# A nanobody against a Halorhodospira ProQ/FINO family protein

Our target was a ProQ/FINO family protein from Halorhodospira: MTSNKQIRREQQREQIKAARQWLAERFPAVFDEGGIPLAIGAHQQAHDAAAADPEAPPHWAIQTAFRRWVNHPRYWEGLAAKRTRRNLDGSEAGEVTDEQAKRAVKQLKEHRRQQAAKRKQQGGQQQSSEKTHQATEKVGRTGRPVLTLKGKRRQRRQGDGTQ

And here was the starting binder, a nanobody: QVKLEESGGGSVQTGGSLRLTCAASGRPLSYFNMGWFRQAPGKEREFVSGINSDGSSTGYADSVKGRFTISRDNAKNTVDLQMNSLKPEDTAIYYCAAADMLLYEWKEKSFEYWGQGTQVTVSS

Predicted structure:
């Protein structure tokens, strides 16, 4: 028998999934392909659209889905590549600065080190395979390999002092 | 629209610890990357520590690495700075600041909202 707490958690997960889908359906210019930097204030653009849509997901779910999208390695790859920032309608909205791109590169390196350390730690205690990368499918769709042009950060090297 | 209030400042001896808290009202901190900055007398305000909107990435100035820890609690709408092994050089007014989560840098100019500051004094 499923507990009330488990039911509430499942409902929240479903609402977040619906919000992610709503973002992609409503703003396909930036949420279909990963790695497109968003305009400053883009989260407000999403909430303004939700306020005008009676079938929009709850505010908290949209906020959560949006935050997860912009804190994902795929998004950081777009920052690292200095792609043009875009409003949610796809129109151009400024640039990623050199400083922002350098920070994203550092974050990607740290993320990869954390994932490698987790695999070593879990290698002694076998875990279910939840370490799926999203990149393969999206790379194939865009025809553009993300971060391969900067290949030297790609390698398994971690001695560059970013820790 | 966002109001930030720091607390937890005060005076301690060298080697002591303090925990600063930044509480926000108006808008959820989950929309923001958060930072702590400090300004010592006669000096420019400098970056101390930062944390992105979901807490998955942190940054520290070299002078505080290993001694200070930033954390956030989006449910309580707070950001904390745990300061250990304090030195007289850490004496400053400490400011909490918020930047749009889509600005991915720790530069003062990127931070839109600022608290009033809280004094930290470290005596010999």
């Amino acid at each position: 028998m499923t507990s009330n707490k488990q039911i509430r958690r499942e409902q929240q997960r479903e609402q977040i999934k619906a919000a992610r889908q709503w973002l992609a359906e409503r703003f396909p210019a930036v949420f279909d392909e990963g790695g497109i930097p968003l305009a400053i204030g883009a989260h407000q653009q999403a909430h303004d659209a939700a306020a005008a849509d009676p079938e929009a997901p709850p505010h908290w779910a949209i906020q959560t889905a949006f935050r997860r999208w912009v804190n994902h390695p795929r998004y950081w790859e777009g920052l690292a590549a200095k792609r043009t920032r875009r409003n949610l309608d796809g129109s151009e909205a400024g640039e990623v600065t050199d400083e922002q791109a350098k920070r994203a590169v550092k974050q990607l390196k740290e993320h990869r080190r954390q994932q490698a350390a987790k695999r070593k730690q879990q290698g002694g205690q076998q875990q279910s395979s939840e370490k799926t990368h999203q990149a393969t499918e999206k790379v194939g769709r865009t025809g553009r390999p993300v971060l391969t042009l900067k290949g030297k950060r790609r390698q398994r090297r971690q001695g560059d002092g970013t820790q | 629209q966002v109001k930030l209030e720091e607390s937890g400042g005060g005076s301690v001896q060298t080697g002591g610890s303090l925990r600063l808290t930044c509480a926000a009202s108006g808008r959820p901190l989950s929309y923001f990357n958060m930072g702590w900055f400090r300004q010592a007398p006669g000096k420019e305000r400098e970056f101390v520590s930062g944390i992105n909107s979901d807490g998955s990435s942190t940054g520290y100035a070299d002078s505080v690495k290993g001694r200070f820890t930033i954390s956030r609690d989006n449910a309580k709408n707070t950001v904390d700075l745990q300061m250990n092994s304090l030195k007289p050089e850490d004496t400053a007014i400490y400011y909490c600041a918020a930047a749009d989560m889509l600005l991915y840098e720790w530069k003062e100019k990127s931070f839109e909202y600022w608290g009033q500051g809280t004094q930290v004094t470290v005596s010999s």

Numbering runs sequentially along each chain, without an antibody scheme. All structures and binding effects here were predicted rather than measured, and may be mistaken.

Picture the site in three parts. The binder's CDR1 and CDR2 met helical target residues including H43, H59, Q63, R67 and N71. The front of CDR3 lay on a hydrophobic patch formed by target L38 and I40, in a loop, and helical F66 and V70. Further along, CDR3 reached target E99, Q100 and R103. Each design edited the running best, initially the starting nanobody, and was compared with it.

## Around the binding loops

The first design was S57D/K107Y. Binder S57, in CDR2, had hydrogen-bonded to target Q107, while K107, in CDR3, lay against target E99. The design ranked lower. It had no reliable pose to inspect, but removing a positive charge beside a glutamate may have contributed.

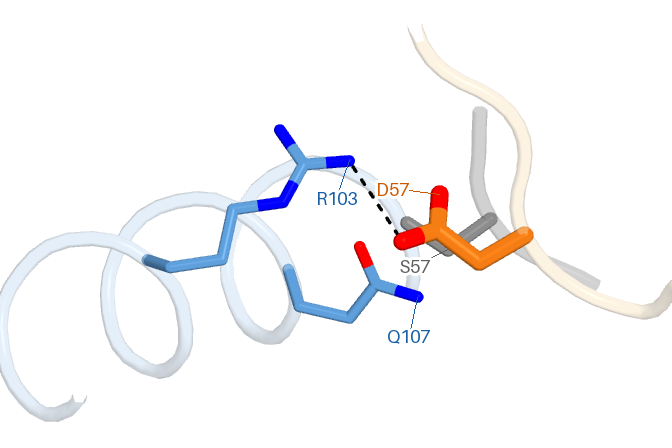
S57D near target R103 and Q107, with the old side chain gray, the new one orange and target residues blue. Here and below, any dashes link polar atoms that lie close in one sampled model; the description keeps to bonds found in a majority of the models.

Next came S30D/D100G/Y104A. Binder S30 had touched target R67, D100 had touched target I40, and Y104 had rested against target W76, L79 and Q107. The result was a predicted loss, and the binder's placement became uncertain. Trimming two CDR3 side chains at once probably removed useful packing, though no edit was isolated.

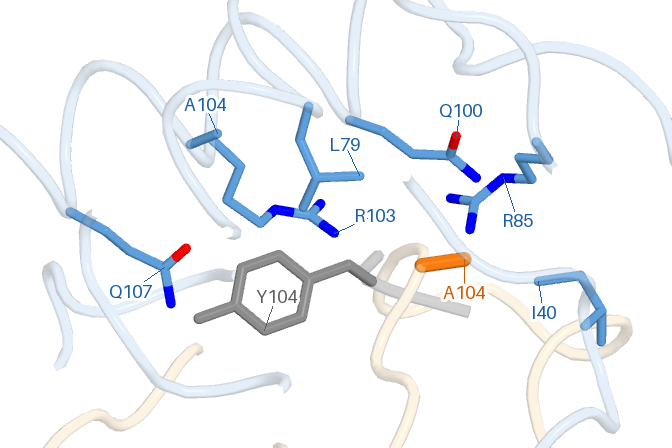
Y104A among target residues including L79, R103 and Q107.

S30A/Y31D stayed within CDR1. Binder S30 sat against target R67, and Y31 leaned on target H43 and Q63 while hydrogen-bonding to H59. The modelled interface improved, and this became the running best. A30 kept the contact with target R67, D31 hydrogen-bonded to target Q63, and binder S57 and the T58 backbone gained hydrogen bonds to target R103. Perhaps a smaller residue at 31 let the loops settle more comfortably, although we cannot divide the credit between the edits.

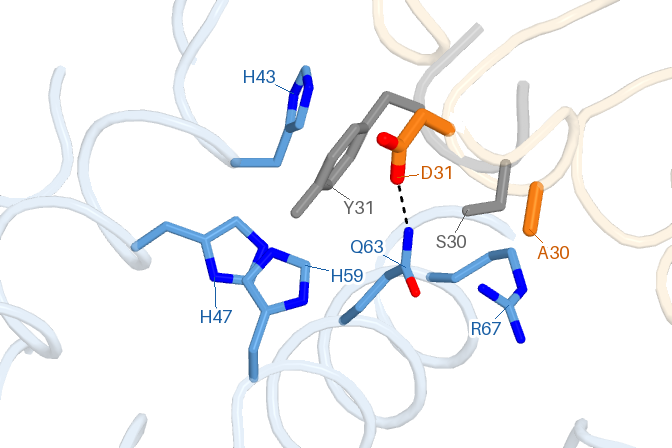
S30A/Y31D with target H43, H59, Q63 and R67.

Now consider F32Y/Y104K. Binder F32, in CDR1, had no lasting contact, whereas Y104 hydrogen-bonded to target W76 and Q107 and also lay against L79, R103 and A104. This design ranked far lower. No dependable pose emerged; in this setting, lysine may have been unable to replace the ring's broad contacts.

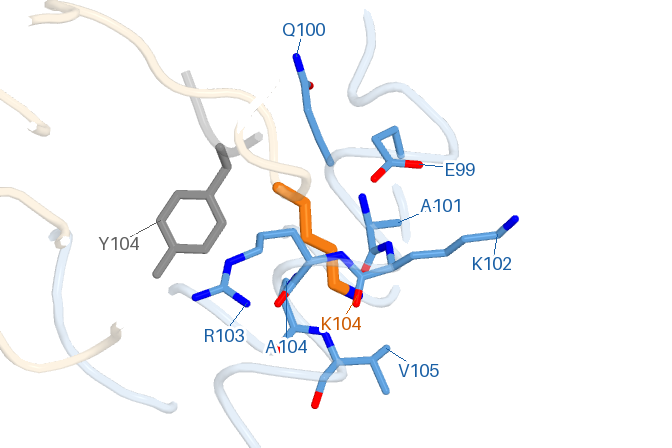
Y104K, overlaid on the earlier pose, near target Q100, R103 and A104.

S56R/K107R introduced two arginines. Binder S56, in CDR2, had only grazed target N71, W76 and Q114, and K107 rested on target E99. The ranking was essentially unchanged, so neither edit was kept. R107 formed a salt bridge with target E99, but R56 found no steady partner, and the binder's T58 backbone lost its hydrogen bond to target R103. Those effects may have cancelled.

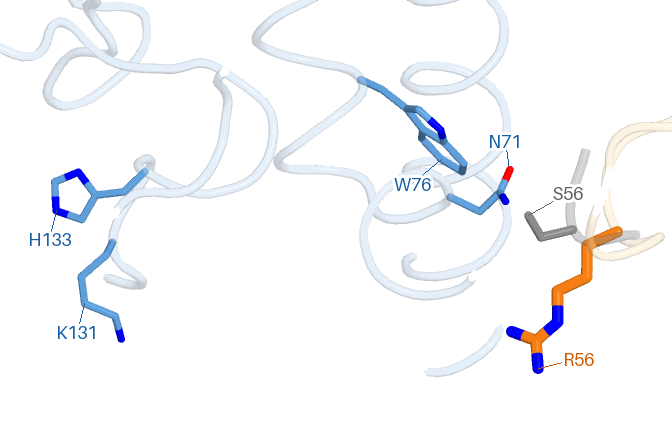
S56R with target N71, W76, K131 and H133.

Then came S53N/S56F/D100S. In CDR2, S53 had touched target R67 and hydrogen-bonded to N71, with S56 at the fringe. Binder D100 lay on target I40 and hydrogen-bonded to the G41 backbone. The modelled interface deteriorated sharply, leaving no trustworthy arrangement. One possibility is that serine at 100 was too short to reach that backbone.

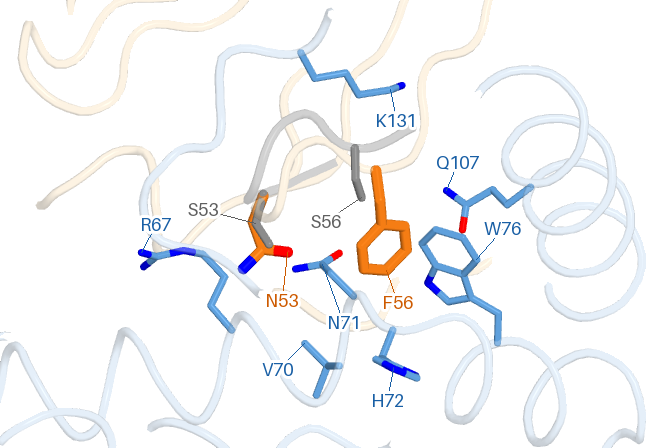
S53N/S56F, overlaid on the earlier pose, near target R67, N71 and W76.

A30Y/D31Y/A99K enlarged three side chains. Binder A30 had touched target R67, D31 had hydrogen-bonded to target Q63, and A99, in CDR3, had no consistent contact. There was a large predicted loss, and the binder could not be placed with confidence. The added bulk may have crowded the loops, but the contacts did not identify a cause.

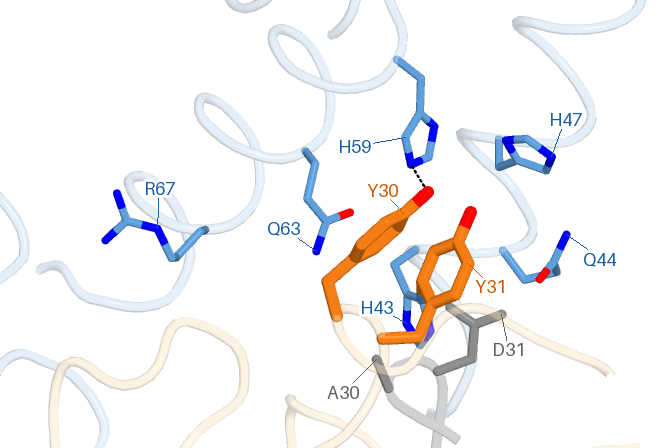
A30Y/D31Y with target H43, H59, Q63 and R67.

S56Y/E105K paired a ring at the peripheral position 56 with a charge reversal at binder E105, which had rested on target Q100. The design ranked far below the running best. Its pose was unresolved, though a lysine at 105 might have been repelled by nearby target R103.

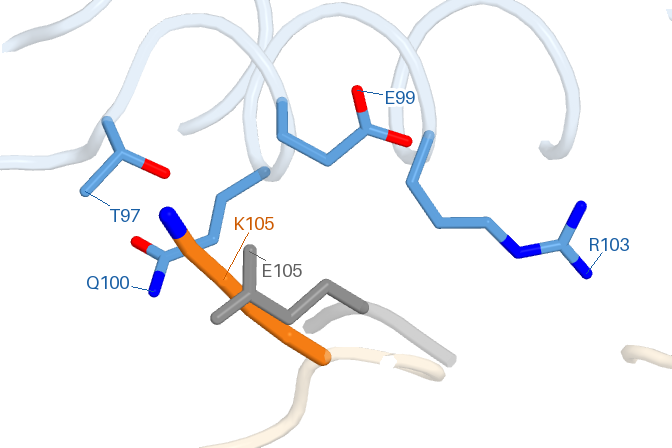
E105K, overlaid on the earlier pose, near target E99, Q100 and R103.

## CDR1, CDR2 and the target's helical face

Take A30F/F32Y/S53D. Binder A30 and S53 both touched target R67, S53 also hydrogen-bonded to target N71, and F32 had no regular partner. This brought a large predicted gain and became the running best.

The pose shifted. F30 spread over target W60, Q63 and R67, with its backbone hydrogen-bonded to R67. Y32 met target H43, and D53 formed a salt bridge with target R67. Binder R27 and P28 reached target Q44 and H59, respectively, and D31 moved its hydrogen bond from target Q63 to H59. In exchange, binder N52 and D54 let go of target N71. Broader aromatic packing and an acid facing the arginine probably outweighed those losses, though the three edits acted together.

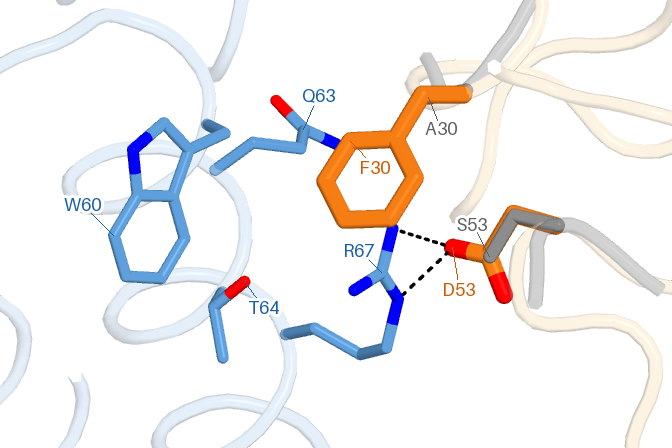
A30F/S53D with target W60, Q63 and R67, the old binder overlaid on the new pose.

From there we had R27D/F30Q, both in CDR1. Binder R27 had hydrogen-bonded to target Q44, and F30 covered target W60, Q63 and R67. The modelled interface deteriorated greatly, with no convincing pose. Glutamine lacks a flat hydrophobic face, and aspartate has neither arginine's reach nor its charge, so either edit could have been responsible.

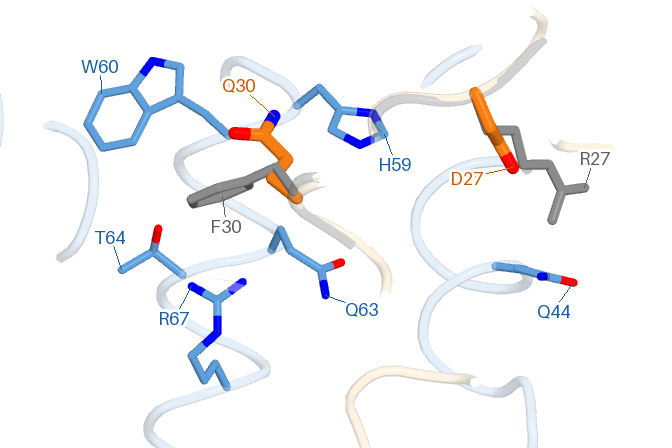
R27D/F30Q, overlaid on the earlier pose, near target Q44, W60, Q63 and R67.

F30Y/D100Q added a hydroxyl to the ring lying on target W60, Q63 and R67, and replaced the aspartate beside target I40 and G41. It ranked much lower, and its position on the target was uncertain. The longer, neutral glutamine may have spoiled the hydrogen bond to the target backbone, or the hydroxyl may have fitted poorly.

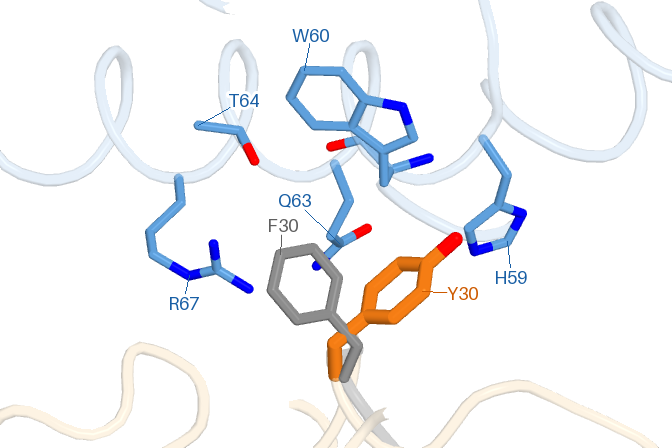
F30Y, overlaid on the earlier pose, near target W60, Q63 and R67.

## CDR1, CDR3 and the surface around target I40 and H43

In D31N/L102H, the original aspartate had contacted target H43, H59 and Q63, hydrogen-bonding to H59, while the leucine nestled against target L38, I40 and V70. The predicted loss was large. Without a settled pose we can only infer why, but polar histidine seemed a poor match for those aliphatic side chains.

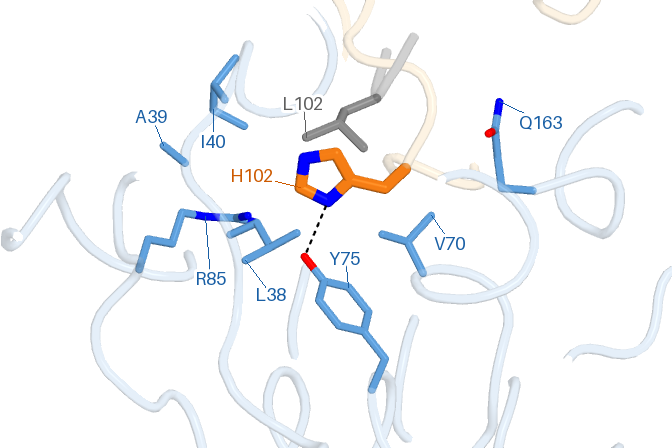
L102H among target L38, I40, V70 and Y75.

R27H/Y32S/Y113H followed. Binder R27 had hydrogen-bonded to target Q44, Y32 had leaned on target H43, and Y113, in CDR3, made no persistent contact. The design fell far down the ranking and yielded no clear placement. Shortening both CDR1 side chains plausibly weakened their hold on these neighbouring target residues.

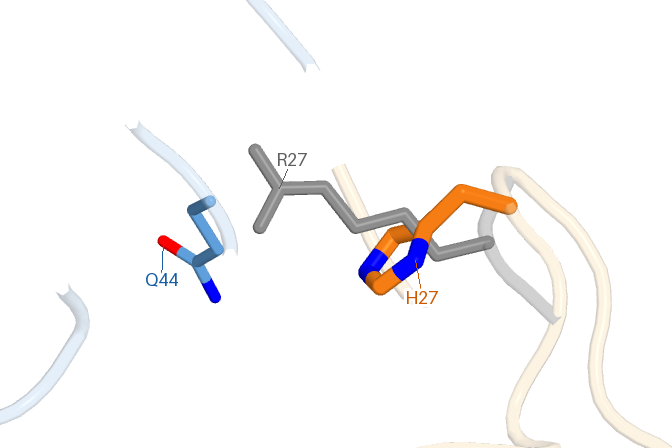
R27H, overlaid on the earlier pose, beside target Q44.

D31F/D53S replaced two acids: D31, beside target H43, H59 and Q63, and D53, salt-bridged to target R67. The modelled interface deteriorated markedly. In a shifted pose, F31 lay against target H43, H47 and Q63, while S53 only brushed target R67. Binder P28 left target H59, and F30 lost both its contact with target W60 and its backbone hydrogen bond to R67. The missing salt bridge was a likely cost, perhaps compounded by bulk at 31.

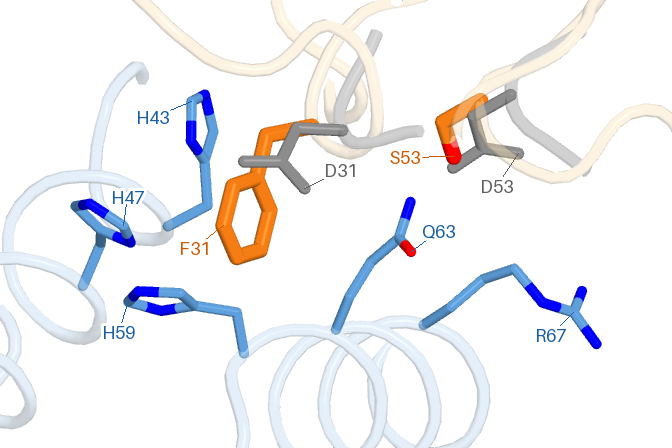
D31F/D53S with target H43, H47, Q63 and R67.

Next was D31G/Y104K. Binder D31 still touched target H43 and Q63 and hydrogen-bonded to H59, while Y104 by now rested only on target R103. The design ranked higher and became the running best. The G31 backbone hydrogen-bonded to target H43, and K104 kept the contact with target R103 while adding a hydrogen bond to N71. Binder F30 traded target W60 for H47 and moved its backbone hydrogen bond from target R67 to Q63; binder P28 left target H59.

Glycine's flexibility may have let CDR1 approach through its backbone. And notice that F32Y and Y104K, a large predicted loss when first paired, were now both present. Their effect apparently depended on the surrounding residues and the pose, in which Y104 had less to give up.

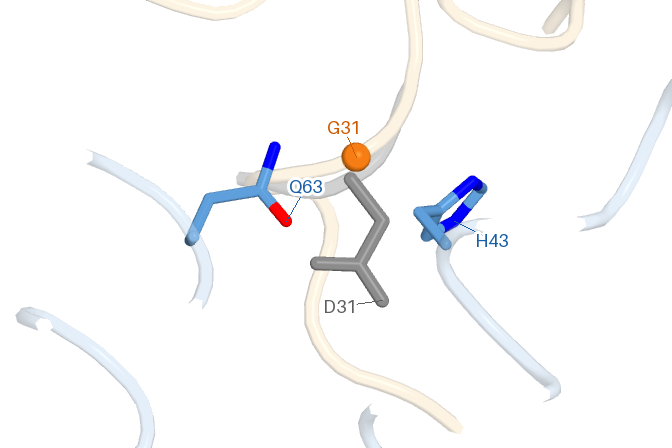
D31G with target H43 and Q63, the old binder overlaid on the new pose.

G31R/K104L revisited those positions, where the glycine backbone bonded to target H43 and the lysine met target N71 and R103. A large predicted loss followed. R31 kept the backbone bond and touched target H47, but L104 scarcely reached target R103 and could not hydrogen-bond through its side chain. Binder R27 lost a salt bridge with target D48, F30 left target H47, and Y32 left target H43. The long arginine may have displaced its own neighbours.

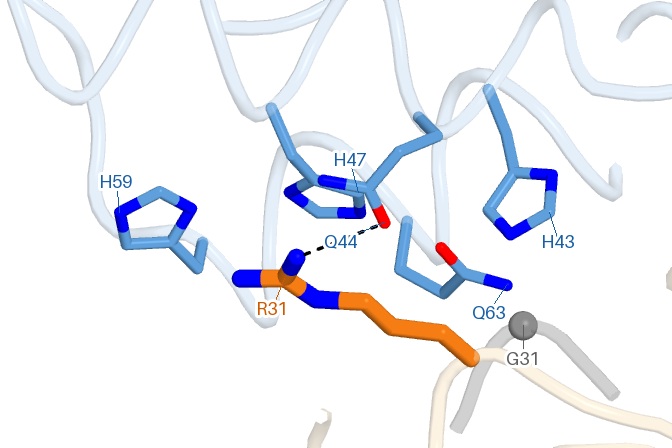
G31R with target H43, Q44, H47 and Q63.

With D53Y/L102V, the edits fell on the aspartate paired with target R67 and the leucine against target L38, I40 and V70. This ranked far lower, and no reliable complex emerged. Tyrosine cannot supply the acid's charge, and valine, although hydrophobic, may have been too short for the patch.

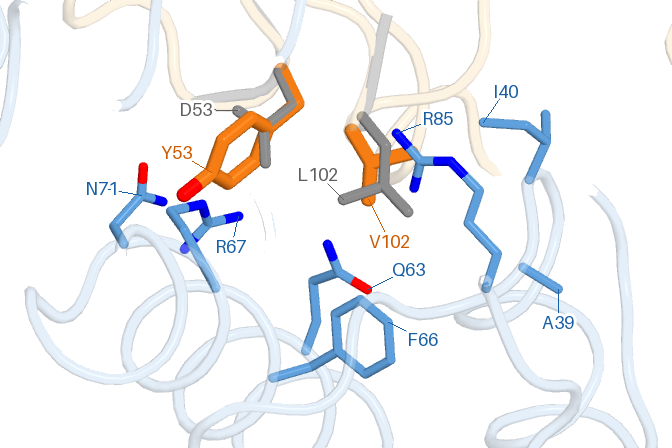
D53Y/L102V, overlaid on the earlier pose, near target I40, F66 and R67.

Y32Q/S56G changed a tyrosine that lay on target H43 and hydrogen-bonded to Q44, along with a serine that had no stable contact. The modelled interface deteriorated severely, leaving the pose in doubt. Losing the ring against the histidine seemed the likelier cause, although glycine could also have loosened CDR2.

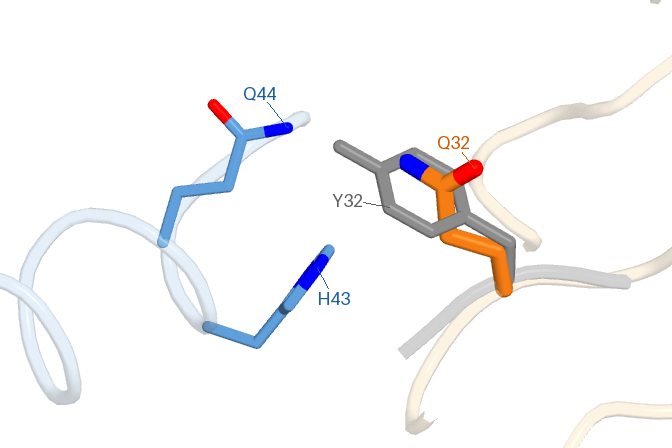
Y32Q, overlaid on the earlier pose, beside target H43 and Q44.

## The whole interface

The best design overall was the one reached with D31G/Y104K: QVKLEESGGGSVQTGGSLRLTCAASGRPLFGYNMGWFRQAPGKEREFVSGINDDGSSTGYADSVKGRFTISRDNAKNTVDLQMNSLKPEDTAIYYCAAADMLLKEWKEKSFEYWGQGTQVTVSS

It differed from the start by S30F/Y31G/F32Y/S53D/Y104K, ranked far higher, and had a confidently predicted interface.

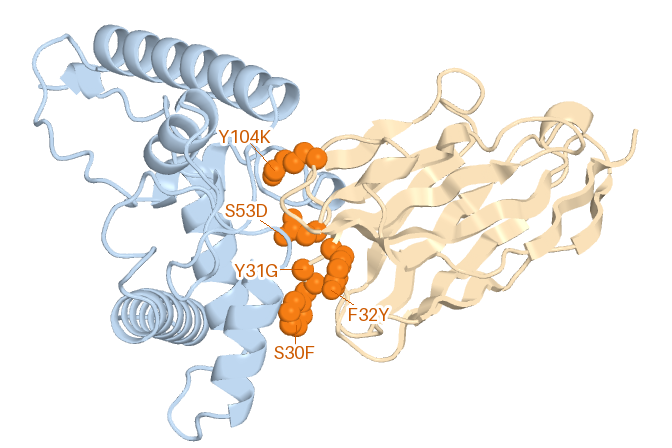
The final complex, with the target pale blue, the binder pale orange and side chains that differ from the start as orange spheres.

So what did this target want from a binder? In CDR1, the predictions favored aromatic rings flanking a glycine: F30 against target H47 and Q63, Y32 against target H43 and Q44, and G31 offering its backbone to target H43. A long, positive side chain at 27 reached target D48. In CDR2, they favored acids at 53 and 54, both paired with target R67.

In CDR3, the preferred model kept aspartate at 100, hydrogen-bonded to target G41 and H43, followed by hydrophobic M101, L102 and L103 over target L38, I40, F66 and V70. Charged residues completed the edge: binder K104 hydrogen-bonded to target N71, E105 paired with target R103, and K107 with target E99.

The predictions argued against bulk at 31, against removing the rings at 30 and 32 or the acid at 53, and against replacing binder R27, D100, L102 or E105. Every design combined edits, and positions 54, 101 and 103 were never varied, so these preferences are inferences about residues working together in a particular pose.